Student: How does a binder grip a site where exposed leucines and tyrosines sit among charged side chains? The target is an oyster protein, C-type lectin domain family 4 member A isoform X2, and the binder is a nanobody, both numbered sequentially along the chain.

Target: MEEEPEETIECPGVWEENDGSKYCFVISKADWDLAERKCSMMGGHLVAIESESEDMWIYERMNFYTNITGPDAKWWSGGTDKDSEDIFYWQHSRQNLTFDKWNYGDPSGDKDENCLLLLLLDHWQDYPCSDEYSFICEK

Starting nanobody: QVQLVESGGGLVQAGGSLRLSCAASGFTVSTNSMAWYRQAPGKEREWVAAILVLINALKYADSVKGRFTISRDNAKNTVYLQMNSLKPEDTAVYYCYVFRRSGYWGQGTQVTVSA

Here is the predicted structure of the unmutated complex.
């Protein structure tokens, strides 16, 4: 098998540690597919949130970035329903969600491809994967 | 159905104070994060202050820290912005904002600070 050089990029901020994982909060915006590729180039993946404690820690960090992003900022995670109608899973692990913090009435059940968006002003929501937002990488 | 109505704006001298009110209907302020934004003539709308109910925190833009205080009265379903030590650069239309599946804005209230 021929090995190709892989382009890598650095976290534009710093890798922040929590409970054995590292997270990069990328303020520049990208659609979901580009965000996932950028996280991969950083040696990670879009964030997967698997517990209440992880969710609250990420929420507090999004709160920390408010002075740069404002409080209405939205951040891509690794959740998507692209390969399964109305069933969200974490793209990196291919595991269905075992923990969730969906906003009331979400996910919407829309047949379009949707990706899991984290909001400081609300809980989790599903948005079109083609929209551009900030994103969070995990490794 | 969601409505936000701002009031309390007006003309005030530099160094003065004003208290803005945002009366909410169609949802409860106790369970929804809310923010104040402002827009000066010829400028883009910028955030000023927010209540983040999920972590029970108050946030302020650097330009207003120590001078403005956001608060709420759950019984009146109203959010307030107390503005002290006002400066001419605080002159703007102030908007109340809530995000509930989409963003909702009030009509705005004019604050004018004279030198």
């Amino acid at each position: 098998m021929e090995e190709e050089p892989e382009e890598t990029i650095e976290c534009p901020g710093v890798w922040e540690e929590n409970d054995g994982s590292k997270y990069c909060f990328v303020i520049s915006k990208a659609d979901w597919d580009l965000a996932e590729r950028k996280c991969s180039m950083m040696g990670g993946h879009l964030v997967a949130i698997e517990s209440e404690s992880e969710d609250m820690w990420i929420y507090e960090r999004m709160n920390f970035y408010t002075n740069i992003t404002g409080p209405d900022a939205k951040w891509w995670s690794g959740g998507t329903d692209k390969d399964s109608e109305d069933i969200f899973y974490w793209q990196h692990s291919r595991q269905n969600l075992t923990f969730d913090k969906w906003n009331y009435g979400d996910p919407s059940g829309d047949k379009d491809e949707n990706c899991l968006l984290l909001l400081l002003l609300d809980h989790w929501q599903d948005y079109p994967c083609s929209d551009e937002y900030s994103f969070i990488c995990e490794k | 159905q969601v409505q936000l109505v701002e009031s309390g704006g007006g003309l005030v001298q530099a160094g003065g104070s004003l208290r803005l009110s945002c009366a909410a209907s169609g949802f409860t302020v106790s369970t929804n994060s809310m923010a104040w934004y402002r827009q000066a003539p010829g400028k883009e709308r910028e955030w000023v202050a927010a209540i983040l109910v999920l972590i029970n925190a108050l946030k302020y833009a650097d330009s207003v820290k120590g001078r403005f205080t956001i608060s709420r009265d759950n019984a009146k379903n109203t959010v307030y912005l107390q503005m002290n030590s006002l400066k001419p650069e605080d002159t703007a239309v102030y908007y109340c904002y809530v995000f509930r599946r989409s963003g909702y804005w009030g009509q705005g209230t004019q604050v004018t600070v004279s030198a």

Tutor: It has to cover greasy surface without stranding polar groups. All structures and outcomes here are model predictions, so experiments might disagree. Each variant is compared with the baseline, the best design so far.

Student: Take I55L/Y97T. The binder's Ile55, in CDR2, lies against the target's helical Met56, Tyr59, Glu60 and Asn63. Its Tyr97, in CDR3, touches target Leu121 and hydrogen-bonds to Asp72.

Tutor: The predicted effect is negative. No reliable pose emerges, so neither mutation can be singled out.

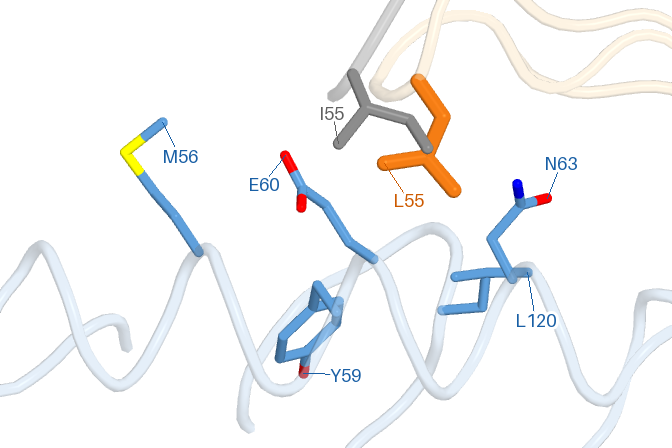
I55L beside target Met56, Tyr59, Glu60 and Asn63, with the old side chain gray, the new one orange and the target blue. The close-ups each come from a single predicted structure, whose polar contacts are dashed; some don't hold up in repeat predictions, and the text doesn't count them.

Student: What about L54Q? This CDR2 leucine rests on target Tyr59 and His123.

Tutor: It is predicted to destabilize the complex, leaving the pose uncertain. A polar amide probably covers those rings poorly.

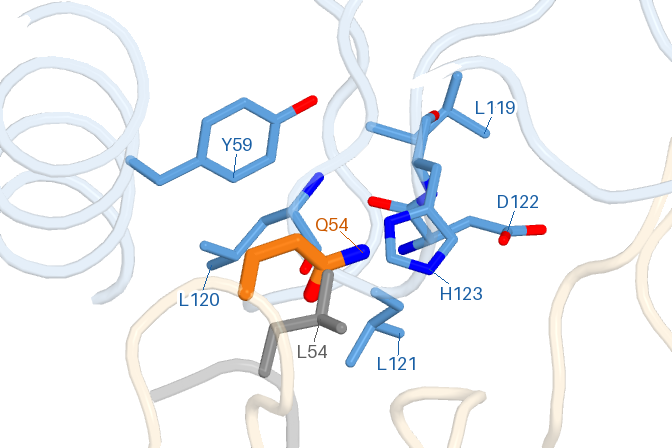
L54Q near target Tyr59 and His123.

Student: And I55N/R101Y? Ile55 sits on the helix, while Arg101 in CDR3 only grazes the target around Tyr104 and Asp122.

Tutor: The predicted effect is negative, with no dependable pose. Asparagine may be too polar for the helix face, but the tyrosine could also be responsible.

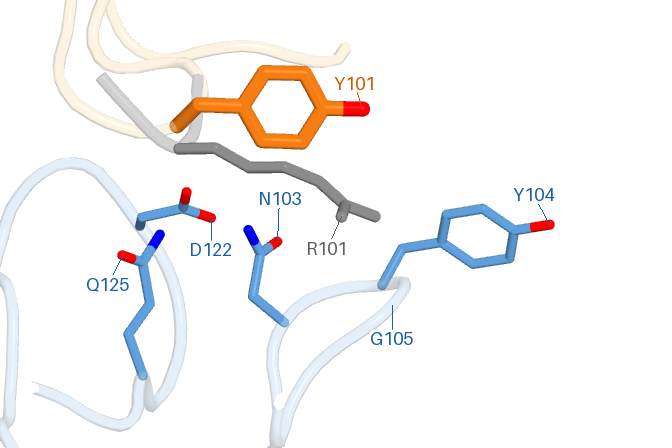
R101Y, overlaid on the earlier design's pose, near target Tyr104, Gly105 and Asp122.

Student: Suppose Y97D alone replaces the ring that meets target Asp72 and Leu121.

Tutor: That is predicted to destabilize the complex, and the binder's placement is unclear. Aspartate would likely repel Asp72 and leave Leu121 less covered.

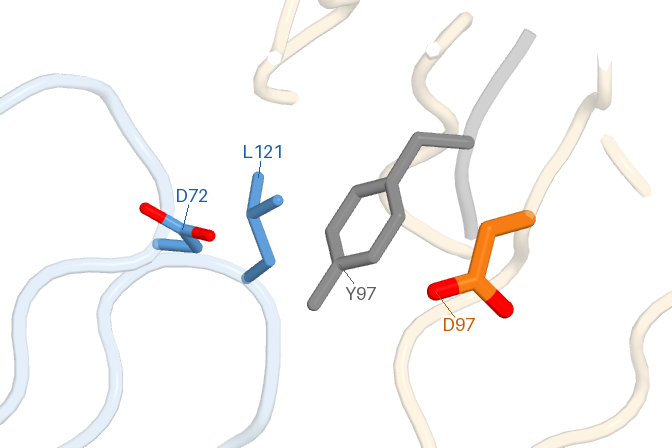
Y97D with target Asp72 and Leu121.

Student: L54I changes the branching of the leucine on target Tyr59 and His123.

Tutor: The predicted effect is strongly positive, making this the baseline. Ile54 keeps both contacts and adds target Asp122. Branching nearer the backbone may steady the loop, though the contacts hardly explain so large a gain.

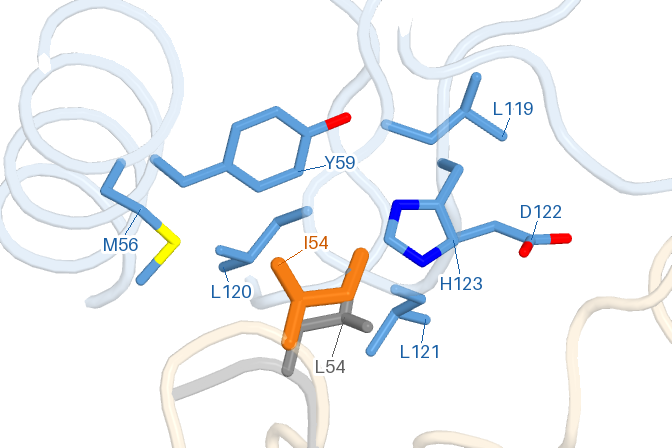
L54I among target Tyr59, Asp122 and His123.

Student: How about F99S/R101Y? Phe99 in CDR3 leans on target Lys74, Leu119 and Leu121, and Arg101 is barely engaged.

Tutor: The pair is predicted to destabilize the complex greatly. Ser99 touches target Leu121 and Asp122 but misses Lys74 and Leu119, and the binder's Tyr97 leaves Asp72. Tyr101 settles on target Tyr104 and Gly105, with a backbone hydrogen bond to Gln125, which apparently cannot compensate.

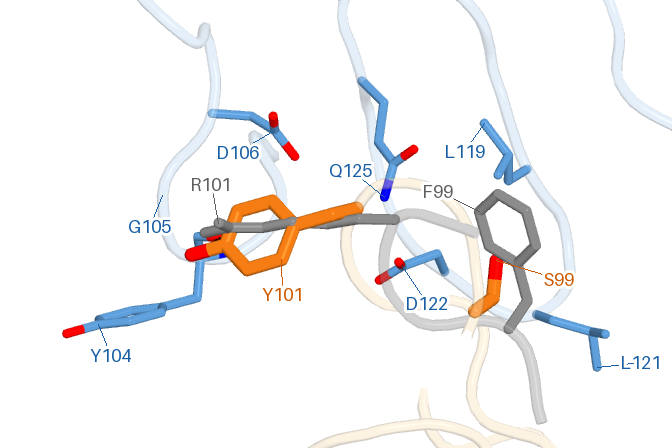
F99S/R101Y with target Tyr104, Leu119, Leu121 and Asp122.

Student: Then F99E, putting a charge where that ring meets the target's lysine and leucines?

Tutor: Its predicted effect is positive, and it is carried forward. Glu99 contacts target Leu119 and Asp122. The binder's Arg100 now rests on Tyr104, and Arg101's backbone hydrogen-bonds to Asp122, although Tyr97 loses Asp72. The benefit may come from CDR3 resettling.

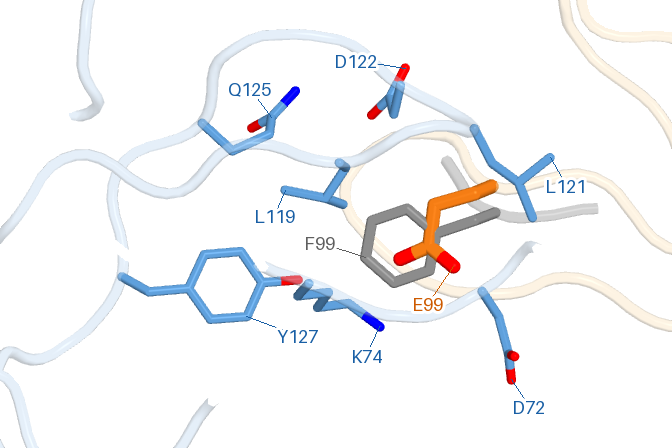
F99E near target Lys74, Leu119 and Asp122.

Student: Consider L52I/I55V in CDR2. Leu52 touches target Asn63 and Leu120, and Ile55 still spans the helix.

Tutor: Together they are predicted to stabilize the complex, and both join the baseline. Ile52 keeps only Leu120, Val55 gives up Met56, and the binder's Lys59 packs against target Asn63. Compact, branched side chains may seat the loop better, but neither is isolated.

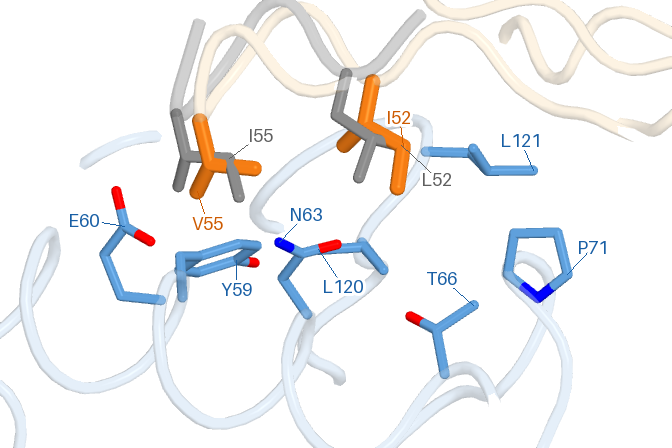
L52I/I55V with target Tyr59, Glu60, Asn63 and Leu120.

Student: What of A57S/G103V? Ala57 in CDR2 just brushes target Asn63, and Gly103 in CDR3 has no lasting partner.

Tutor: The predicted effect is positive, so both stay. Ser57 hydrogen-bonds to Asn63, and the binder's Glu99 trades its Asp122 contact for a salt bridge with target Lys74. The hydroxyl is a plausible cause, though Val103, still without steady contact, could act indirectly.

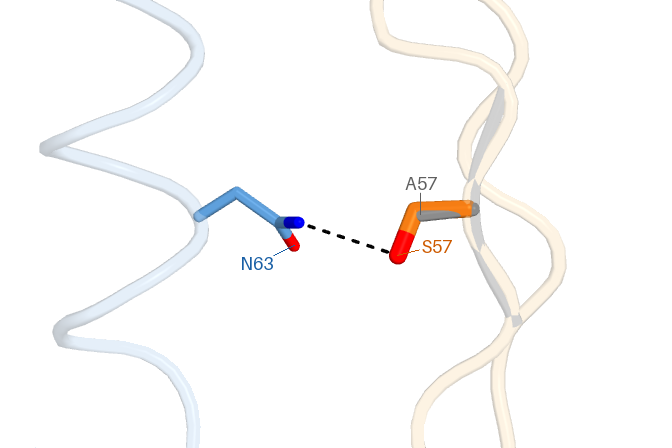
A57S beside target Asn63.

Student: Now I52L/R101G. Ile52 covers target Leu120. In this baseline, Arg101 lies on target Tyr104, hydrogen-bonds to its backbone and forms a salt bridge with Asp106.

Tutor: This variant is predicted to destabilize the complex. Leu52 still covers Leu120, but Gly101 retains only the backbone bond to Asp122. The binder's Asn32 and Arg100 also lose hydrogen bonds to Tyr104. Removing the arginine is the likelier cause.

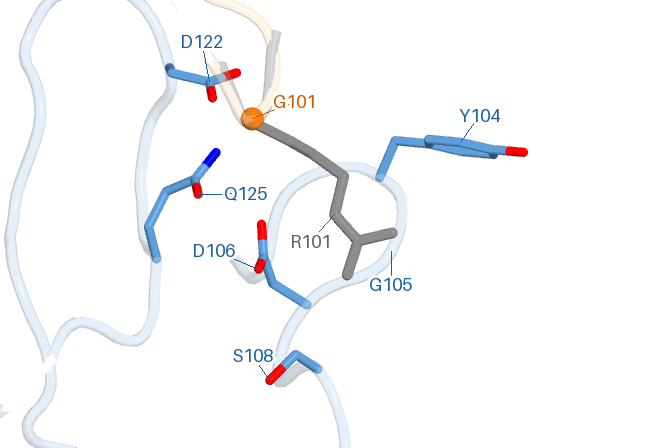
R101G near target Tyr104, Asp106 and Asp122.

Student: And I54M/R100W? Ile54 contacts target Tyr59 and His123, while Arg100 packs against and hydrogen-bonds to Tyr104.

Tutor: Here the predicted effect is negative. Met54 keeps both partners and adds Asp122, so touching Asp122 is no guarantee of a gain. Trp100 only skims target Asn103 and Asp122, and the binder's Asn32 loses its bond to Tyr104. A looser hold on that tyrosine may matter, as may methionine's flexibility.

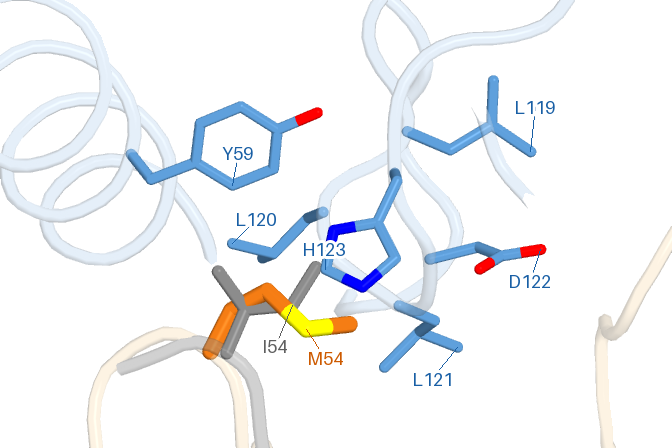
I54M with target Tyr59, Asp122 and His123.

Student: V55I/R101G enlarges the valine on target Tyr59, Glu60 and Asn63, and removes the arginine on Tyr104 and Asp106.

Tutor: It is predicted to destabilize the complex. Ile55 regains target Met56, while Gly101 again keeps just its backbone bond. Both glycine variants fall behind, which implicates the arginine without isolating it.

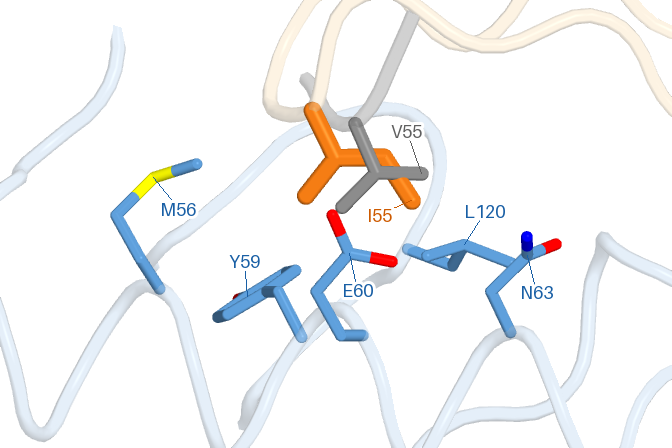
V55I against target Met56, Tyr59, Glu60 and Asn63.

Student: What does I52R do to the isoleucine's contact with target Leu120?

Tutor: The predicted effect is strongly negative, and no trustworthy pose remains. A long, charged side chain probably fits badly against that leucine.

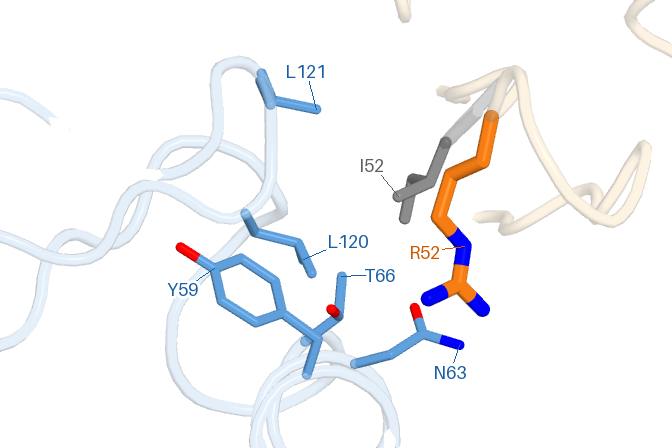
I52R, overlaid on the earlier design's pose, near target Asn63 and Leu120.

Student: Take S33A/E99D. Ser33 in CDR1 touches target Leu121. Glu99 pairs with target Lys74, rests on Leu119 and hydrogen-bonds to Tyr127.

Tutor: They are predicted to destabilize the complex severely. Ala33 keeps Leu121. Asp99 keeps the salt bridge but loses Leu119 and Tyr127, and sits near the like charge of target Asp122. Binder hydrogen bonds to Tyr104 also vanish. The shorter acid seems the main suspect.

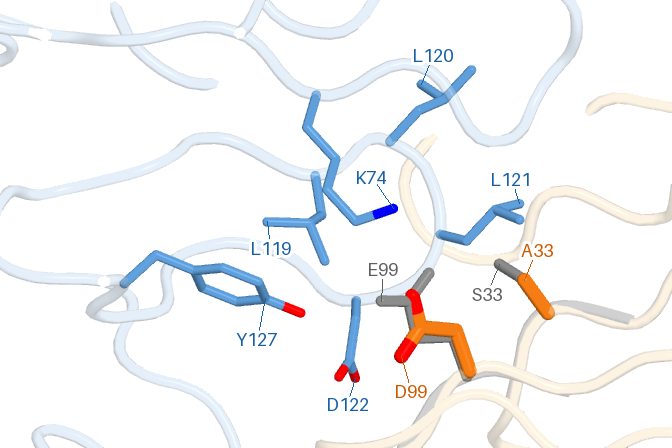
S33A/E99D with target Lys74, Leu121, Asp122 and Tyr127.

Student: And I52Q, placing an amide where isoleucine meets target Leu120?

Tutor: The predicted effect is negative. Gln52 still touches Leu120 and hydrogen-bonds to its backbone, but the binder's Lys59 loses its bond to target Asn63, as do Asn32 and Arg100 to Tyr104. The new bond may come at the cost of shifting the binder.

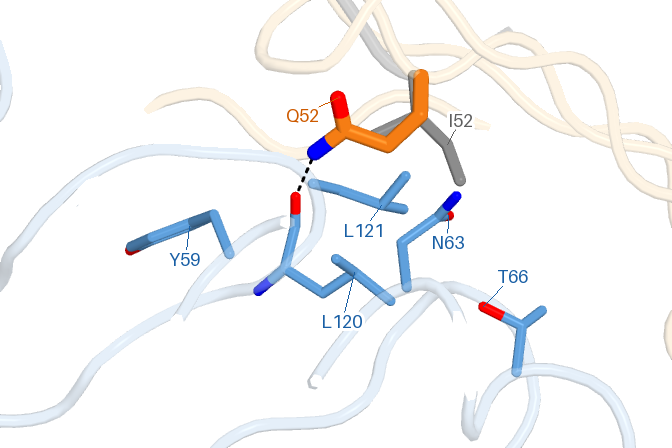
I52Q near target Asn63 and Leu120.

Student: Which design comes out best?

Tutor: The one carrying L52I/L54I/I55V/A57S/F99E/G103V. Its modelled interface is confident, and it is predicted to stabilize the complex far more than the starting nanobody does.

Best design: QVQLVESGGGLVQAGGSLRLSCAASGFTVSTNSMAWYRQAPGKEREWVAAIIVIVNSLKYADSVKGRFTISRDNAKNTVYLQMNSLKPEDTAVYYCYVERRSVYWGQGTQVTVSA

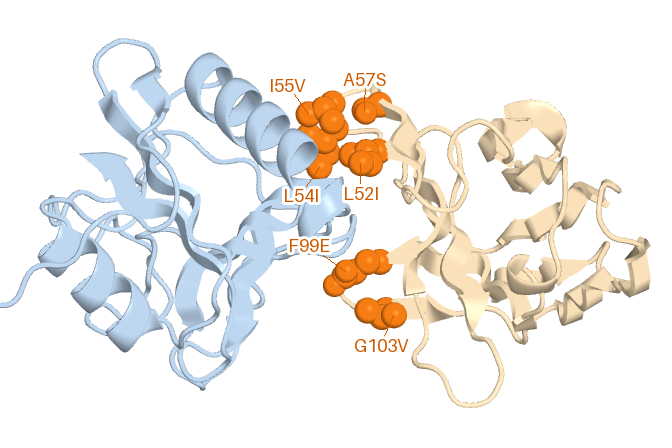
The final complex, with the target pale blue, the binder pale orange and side chains differing from the start as orange spheres.

Student: So what does this target want?

Tutor: The predictions favor compact, branched hydrophobic residues in CDR2: Ile52 on target Leu120, Ile54 on Tyr59 and His123, and Val55 on the helix. The binder's Ser57 and Lys59 hydrogen-bond to target Asn63. Its Tyr97 and Ser33 cover Leu121, while framework Trp47 lies over Pro71 and Tyr37 bonds to Asp72, though those framework positions were never varied.

In CDR3, they favor Glu99, long enough to reach target Lys74 and Tyr127, and arginines at 100 and 101 to hold Tyr104, the latter also pairing with Asp106. They disfavor glutamine at 52 or 54, arginine at 52 and aspartate at 97. Less certainly, since those mutations came in pairs, they argue against shortening residue 99 or replacing either arginine.